A glycine, with no side chain to shield its backbone, sits in a strand at the binding site of this target, a DUF433 domain-containing protein from Apibacter. Hydrophobic residues flank it, and more lie on nearby helices.

Target sequence: MNIKIKEEYISTIIGYNGSALPLGKRNNEELIILAEIAHNSNSEMLKNFFEEFPSIEEIKEFKAQDFIQKVKNVRSTKKKSQS

Starting nanobody, numbered sequentially along its chain: QVQLVESGGGLVQAGGSLRLSCAASGRHFFNVAMGWFRQAPGKEREIVGAIVLFEDKTYYADSVRGRVTISRDYAQNTVYLQMNSLKPEDTAVYYCAATTNVGNVPIYRESYYDYWGQGTQVTVSS

All structures and binding outcomes here are computer predictions, not measurements. Each round mutates the nanobody that is the running best, beginning with this one.

## Round 1

Q: Binder F29 rests on target I13. Binder F30 pairs backbones with target I13 and packs against target I14, M45, L46 and F49, while T100 hydrogen-bonds backbone to backbone with target G15. Does F29->S/F30->L/T100->K gain or lose predicted affinity?

A: It loses a great deal, and no reliable pose emerges. Removing two aromatic rings plausibly uncovers the hydrophobic patch, though the mutations cannot be separated.

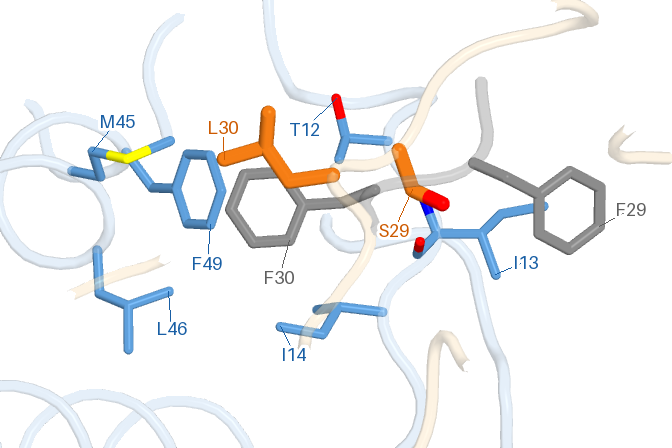
F30->L and F29->S are laid onto the earlier pose near target I13, I14, M45, L46 and F49, with old side chains gray, new ones orange and target residues blue. In every panel, a dashed line is a polar contact in that particular model; the text follows the consensus of the predictions, so the two can differ.

## Round 2

Q: Binder H28 touches target S11 and I13, pairing backbones with the latter; binder N101 lies against target G15. Should H28->G/N101->D improve, impair or maintain binding?

A: It likely impairs binding severely, leaving the pose uncertain. Glycine may loosen CDR1, and aspartate may bring an unpartnered charge to the strand.

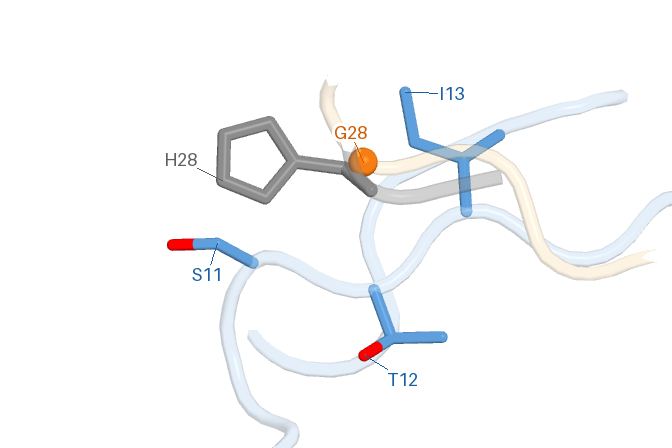
H28->G is shown beside target S11, T12 and I13.

## Round 3

Q: Binder H28 and F30 hold target I13, and V102 touches target I14 while bonding to the G15 backbone. Would ordering H28->M/F30->I/V102->F be expected to give a better binder?

A: No, a far worse one is predicted, with no dependable pose. Isoleucine may underfill the space at 30, or phenylalanine may crowd 102.

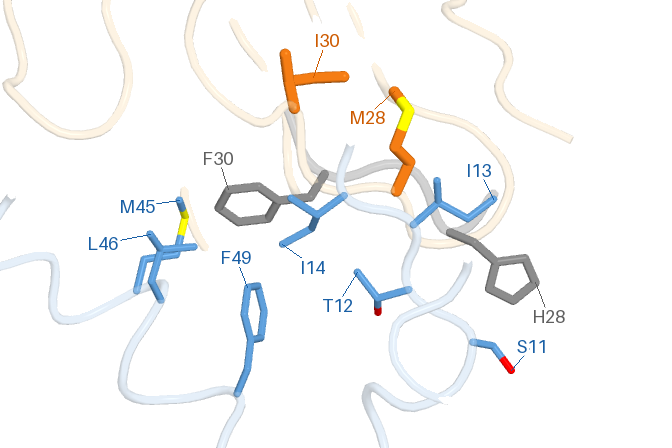
F30->I and H28->M are shown with target S11, I13, I14, M45, L46 and F49.

## Round 4

Q: In CDR2, binder L53 grazes target M45 and E55 rests on target S41. What is the expected outcome of L53->M/E55->D relative to the running best?

A: Binding is likely impaired. Aspartate's shorter reach could matter, but the pose is too uncertain to tell.

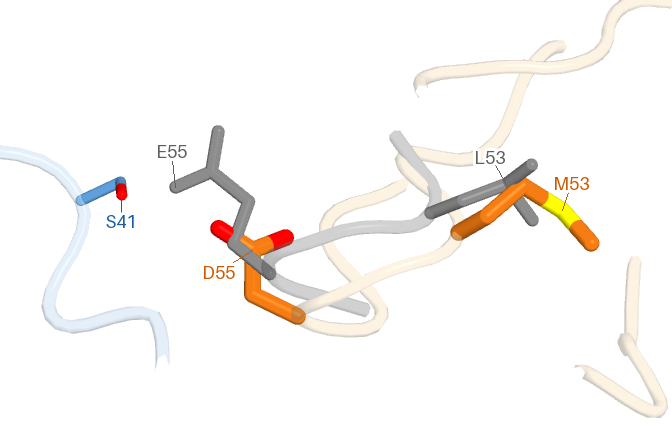
E55->D and L53->M are shown with target S41.

## Round 5

Q: Binder H28 touches target S11 and I13, while G103 in CDR3 has no lasting contact. Will the modelled complex be less tight after H28->G/G103->L?

A: Yes, far less tight, and without a trustworthy pose. H28->G is shared with round 2, which raises suspicion without isolating it.

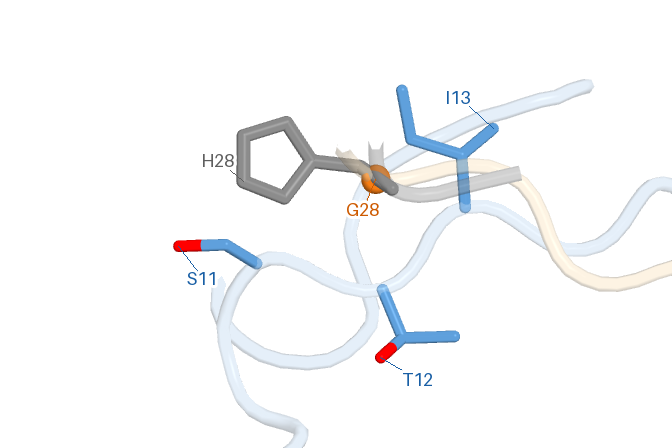
H28->G appears next to target S11, T12 and I13.

## Round 6

Q: Binder L53 skims target M45, and binder N101 and V102 lie along target G15 and I14. Does predicted binding get worse or better with L53->F/N101->M/V102->T?

A: Much worse, most likely, with no clear placement. Threonine resembles valine in shape, but its hydroxyl may suit these hydrophobic surroundings poorly.

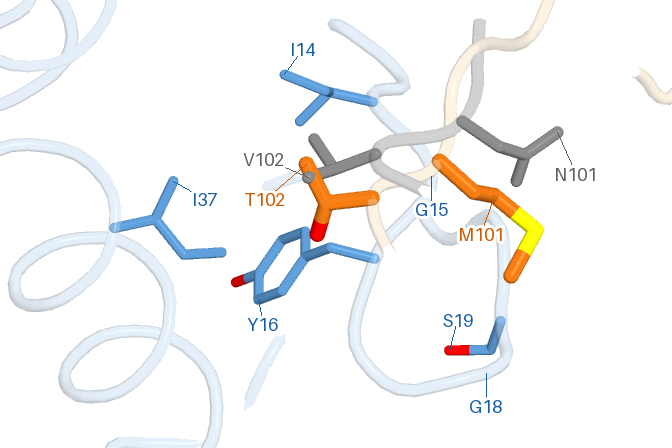
V102->T and N101->M are shown near target I14, G15, Y16 and I37.

## Round 7

Q: Binder V32 touches target I14, and N101 touches target G15. Binder F54 packs against target S41, S43 and L46, with a backbone hydrogen bond to S43. Does V32->M/F54->H/N101->T gain or lose predicted affinity?

A: It loses affinity, and the pose is unresolved. One possibility is that the smaller, more polar histidine covers the helical surface less well.

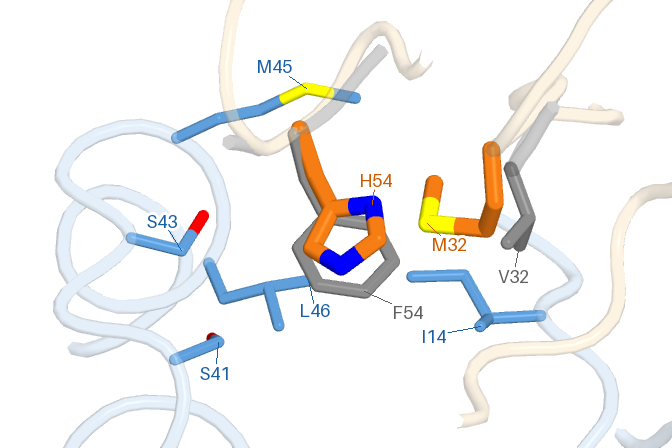
F54->H and V32->M are shown with target I14, S41, S43, M45 and L46.

## Round 8

Q: Binder F29 rests on target I13, and binder V102 meets target I14 and the G15 backbone. Should F29->Y/V102->I improve, impair or maintain binding?

A: It likely improves binding and becomes the running best. Binder Y29 stays on target I13. Binder I102 keeps valine's contacts and adds target Y16 and I37, although binder F30 loses target L46. Isoleucine's extra carbon plausibly fills space between strand and helix, but tyrosine may contribute too.

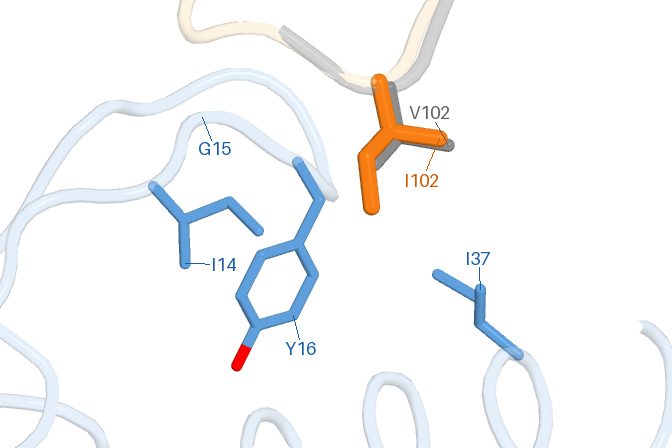
V102->I is shown among target I14, G15, Y16 and I37.

## Round 9

Q: Binder H28 touches target S11 and I13; binder T100 bonds to target G15 through its backbone. Would ordering H28->G/T100->L be expected to give a better binder?

A: No, a worse one is predicted. Both backbone bonds survive, but the histidine's packing disappears and binder I102 slips off target I14. Backbone pairing alone may be too little to steady CDR1.

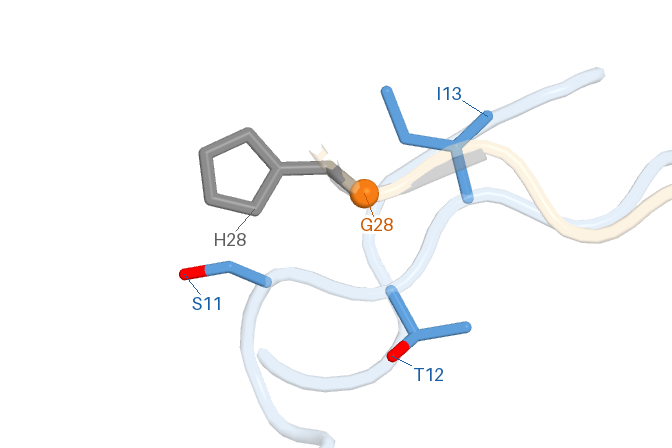
H28->G is drawn against target S11, T12 and I13.

## Round 10

Q: Binder Y29 rests on target I13, and binder L53 only brushes target M45. What is the expected outcome of Y29->R/L53->R relative to the running best?

A: Binding is likely impaired. Binder R29 still meets target I13 and R53 packs against target M45, while binder H28 loses its packing with target I13. Both arginines put charge beside hydrophobic residues, which may cost more than their contacts return.

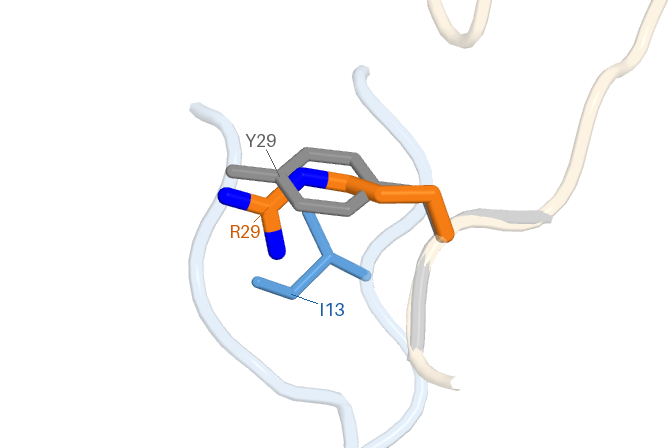
Y29->R is shown beside target I13.

## Round 11

Q: Binder L53 grazes target M45, K57 has no stable contact, and T100 pairs backbones with target G15. Will the modelled complex be less tight after L53->M/K57->R/T100->L?

A: No, about equally tight, so the running best stays. The new residues behave like the old. Binder H28, E55 and N101 lose packing with target I13, S41 and G15 respectively, suggesting that these contacts are minor. Leucine may be tolerated at 100 because the bond there uses only backbone.

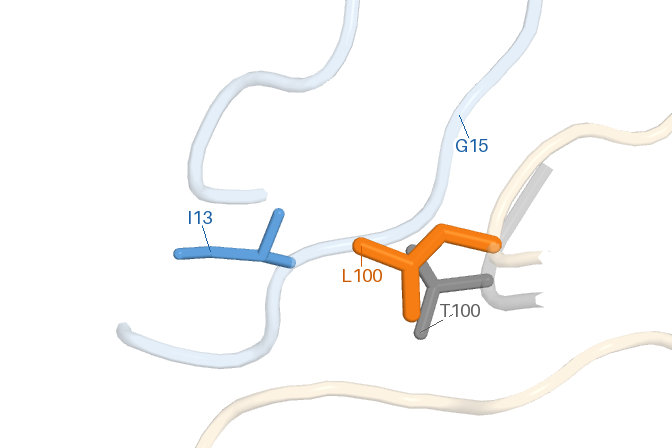
T100->L is shown with target I13 and G15.

## Round 12

Q: Binder T100 and N101 both meet target G15, while G103 makes no regular contact. Does predicted binding get worse or better with T100->L/N101->D/G103->L?

A: Much worse, most likely. Binder L100 keeps the backbone bond, D101 scarcely reaches target G15, L103 finds no partner, and H28 loses packing with target I13. As in round 2, aspartate's charge is a suspect, though not an isolated cause.

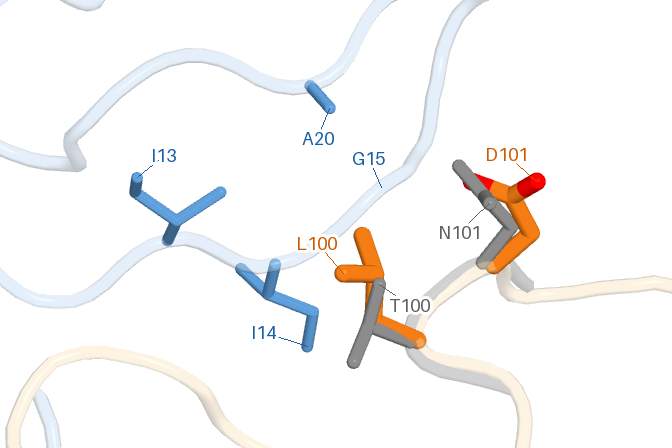
T100->L and N101->D are shown near target I13, I14, G15 and A20.

## Round 13

Q: Binder G103, V105 and R109, all in CDR3, have no consistent target contact. Does G103->L/V105->I/R109->D gain or lose predicted affinity?

A: It gains affinity and becomes the running best. Binder L103 packs against target Y16 and N17, and binder N101 trades target G15 for hydrogen bonding to N17. Binder F30 regains target L46 and F54 reaches target I37, while V32 leaves target I14.

Binder I105 and D109 make no lasting contact but may reshape the loop. G103->L also appears in two variants predicted to be far worse, so any benefit seems to depend on context.

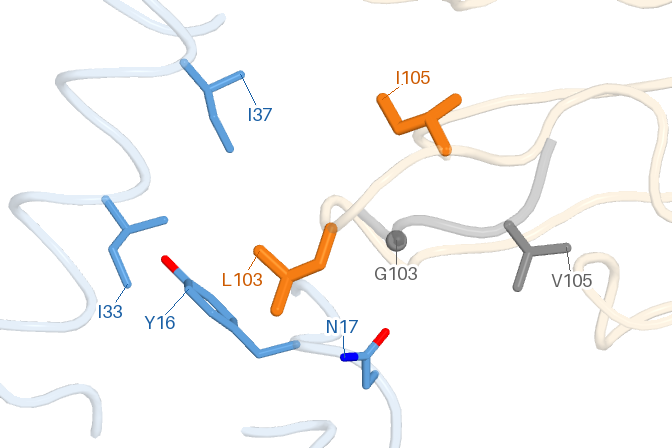
G103->L and V105->I are shown near target Y16, N17, I33 and I37, with the old binder laid onto the new pose.

## Round 14

Q: Binder Y29 covers target I13, and binder F30 sits among target I14, M45, L46 and F49. Should Y29->S/F30->K improve, impair or maintain binding?

A: It likely impairs binding severely, and no credible pose remains. As in round 1, both rings are gone, and lysine would also place a charge in the hydrophobic patch.

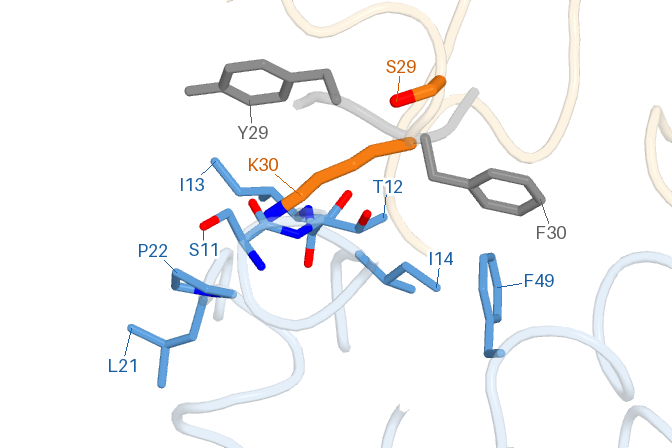
F30->K and Y29->S are laid onto the earlier pose near target I13, I14, L21, P22 and F49.

## Round 15

Q: Binder H28 now touches target S11 and the I13 backbone. Binder I102 packs against target I14, Y16, I37 and L46 and bonds to the G15 backbone. Would ordering H28->L/I102->L be expected to give a better binder?

A: No, a far worse one is predicted, with an unsettled pose. Leucine lacks the beta branching that may help 102 pair with the strand, though losing histidine could matter as much.

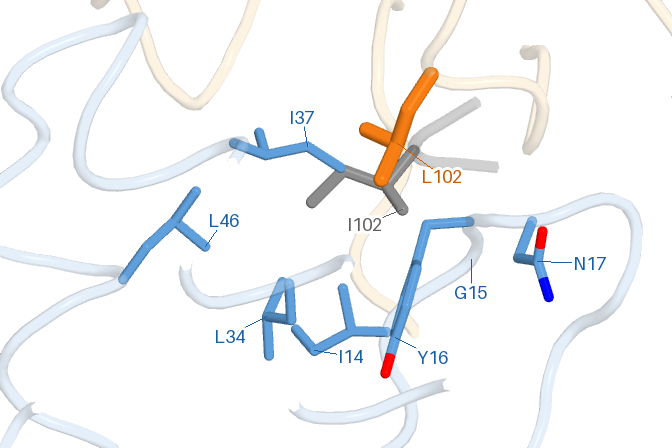
I102->L is shown among target I14, G15, Y16, I37 and L46.

## Round 16

Q: Binder Y29 rests on target I13, and binder F54 spans target I37, S41, S43 and L46. What is the expected outcome of Y29->L/F54->V relative to the running best?

A: Binding is likely much impaired, with no convincing pose. Both replacements are hydrophobic, so ring size or shape probably matters at one or both positions.

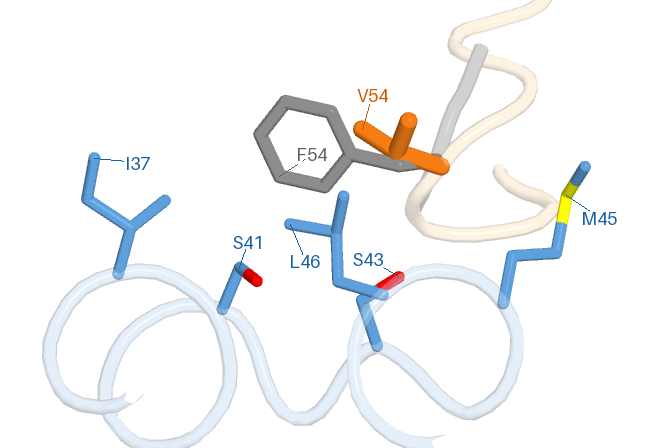
F54->V is shown with target I37, S41, S43, M45 and L46.

## Round 17

Q: Binder T100 and I102 bond to target G15, I102 also bridges strand and helices, and D114 has no steady partner. Will the modelled complex be less tight after T100->G/I102->V/D114->Q?

A: Yes, far less tight, and the pose is unclear. Returning to valine may give up packing, while glycine may make the paired backbone too flexible.

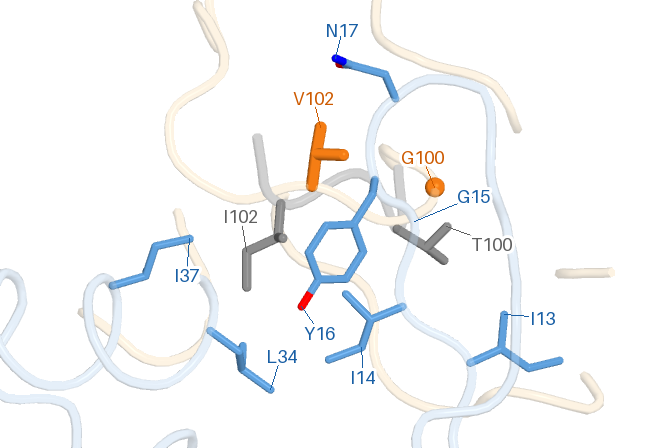
I102->V and T100->G are laid onto the earlier pose near target I14, G15, Y16 and I37.

## Round 18

Q: Binder H28 meets target S11 and I13, and binder N101 packs against target N17 and hydrogen-bonds to it, backbone included. Does predicted binding get worse or better with H28->N/N101->Q?

A: Much worse, most likely. Binder N28 keeps the histidine's contacts, but Q101 leaves target N17 for G15. Binder I102 loses target L46 and L103 loses target Y16, while V32 regains target I14. Glutamine may be too long for the hydrogen bonds that position CDR3.

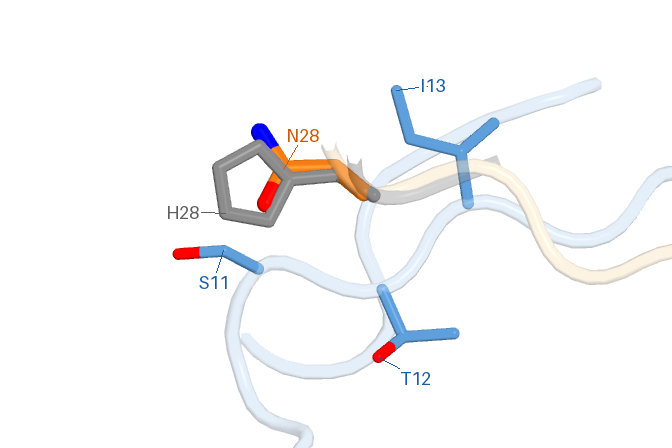
H28->N is shown beside target S11, T12 and I13.

## Round 19

Q: Binder N101 hydrogen-bonds to target N17, and binder L103 packs against target Y16 and N17. Does N101->T/L103->N gain or lose predicted affinity?

A: It loses affinity, so the running best stays. Binder T101 rests on target G15, and N103 holds no contact. Binder F54 loses target I37 and I102 loses target L46, while V32 regains target I14. Losing the hold on target Y16 and N17 plausibly loosens the neighbouring packing.

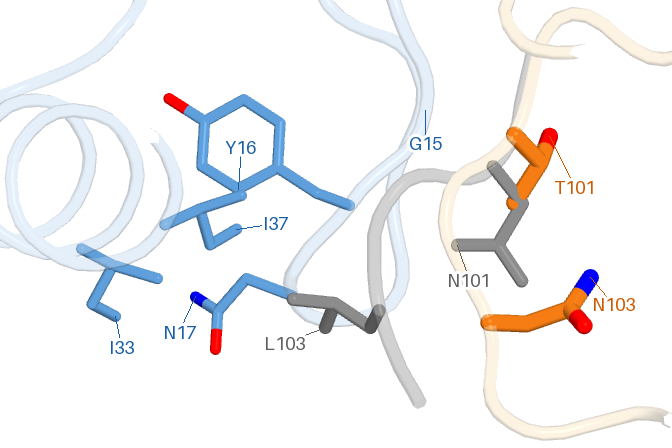
N101->T and L103->N are shown near target G15, Y16, N17, I33 and I37.

## What the predictions favor

The overall best comes from round 13 and carries F29->Y/V102->I/G103->L/V105->I/R109->D. It is predicted to bind far better than the start, with moderate confidence in the modelled interface.

Final sequence: QVQLVESGGGLVQAGGSLRLSCAASGRHYFNVAMGWFRQAPGKEREIVGAIVLFEDKTYYADSVRGRVTISRDYAQNTVYLQMNSLKPEDTAVYYCAATTNILNIPIYDESYYDYWGQGTQVTVSS

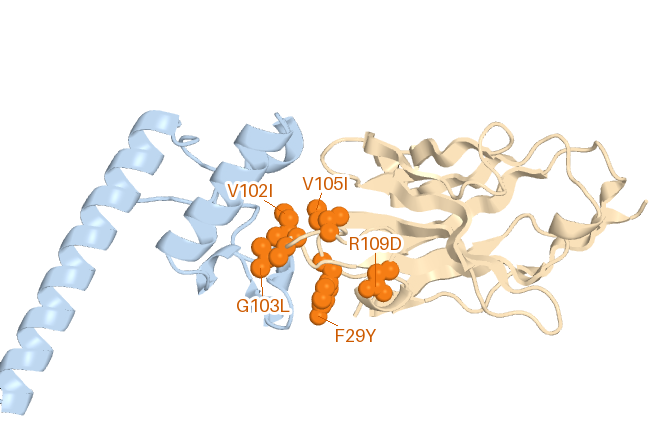
The final complex shows the target in pale blue and the binder in pale orange, with side chains that differ from the start as orange spheres.

Because mutations always come in groups, preferences at single positions are inferences. The predictions favor a binder that pairs with the target's strand, using the backbones of 28 and 30 at target I13 and those of 100 and 102 at target G15.

Around that pairing they favor aromatic rings: binder Y29 on target I13, F30 among target I14, M45, L46 and F49, and F54 across target I37, S41, S43 and L46. In CDR3 they favor isoleucine at 102 between strand and helices, asparagine at 101 to hydrogen-bond with target N17, and leucine at 103 against target Y16 and N17. Histidine is best kept at 28, since every variant replacing it is predicted to be worse.

They disfavor losing the rings, placing charge at binder 29, 30, 53 or 101, and putting glycine at 28 or 100. Even near matches, such as glutamine at 101 or leucine at 102, appear only in variants with much weaker predicted binding.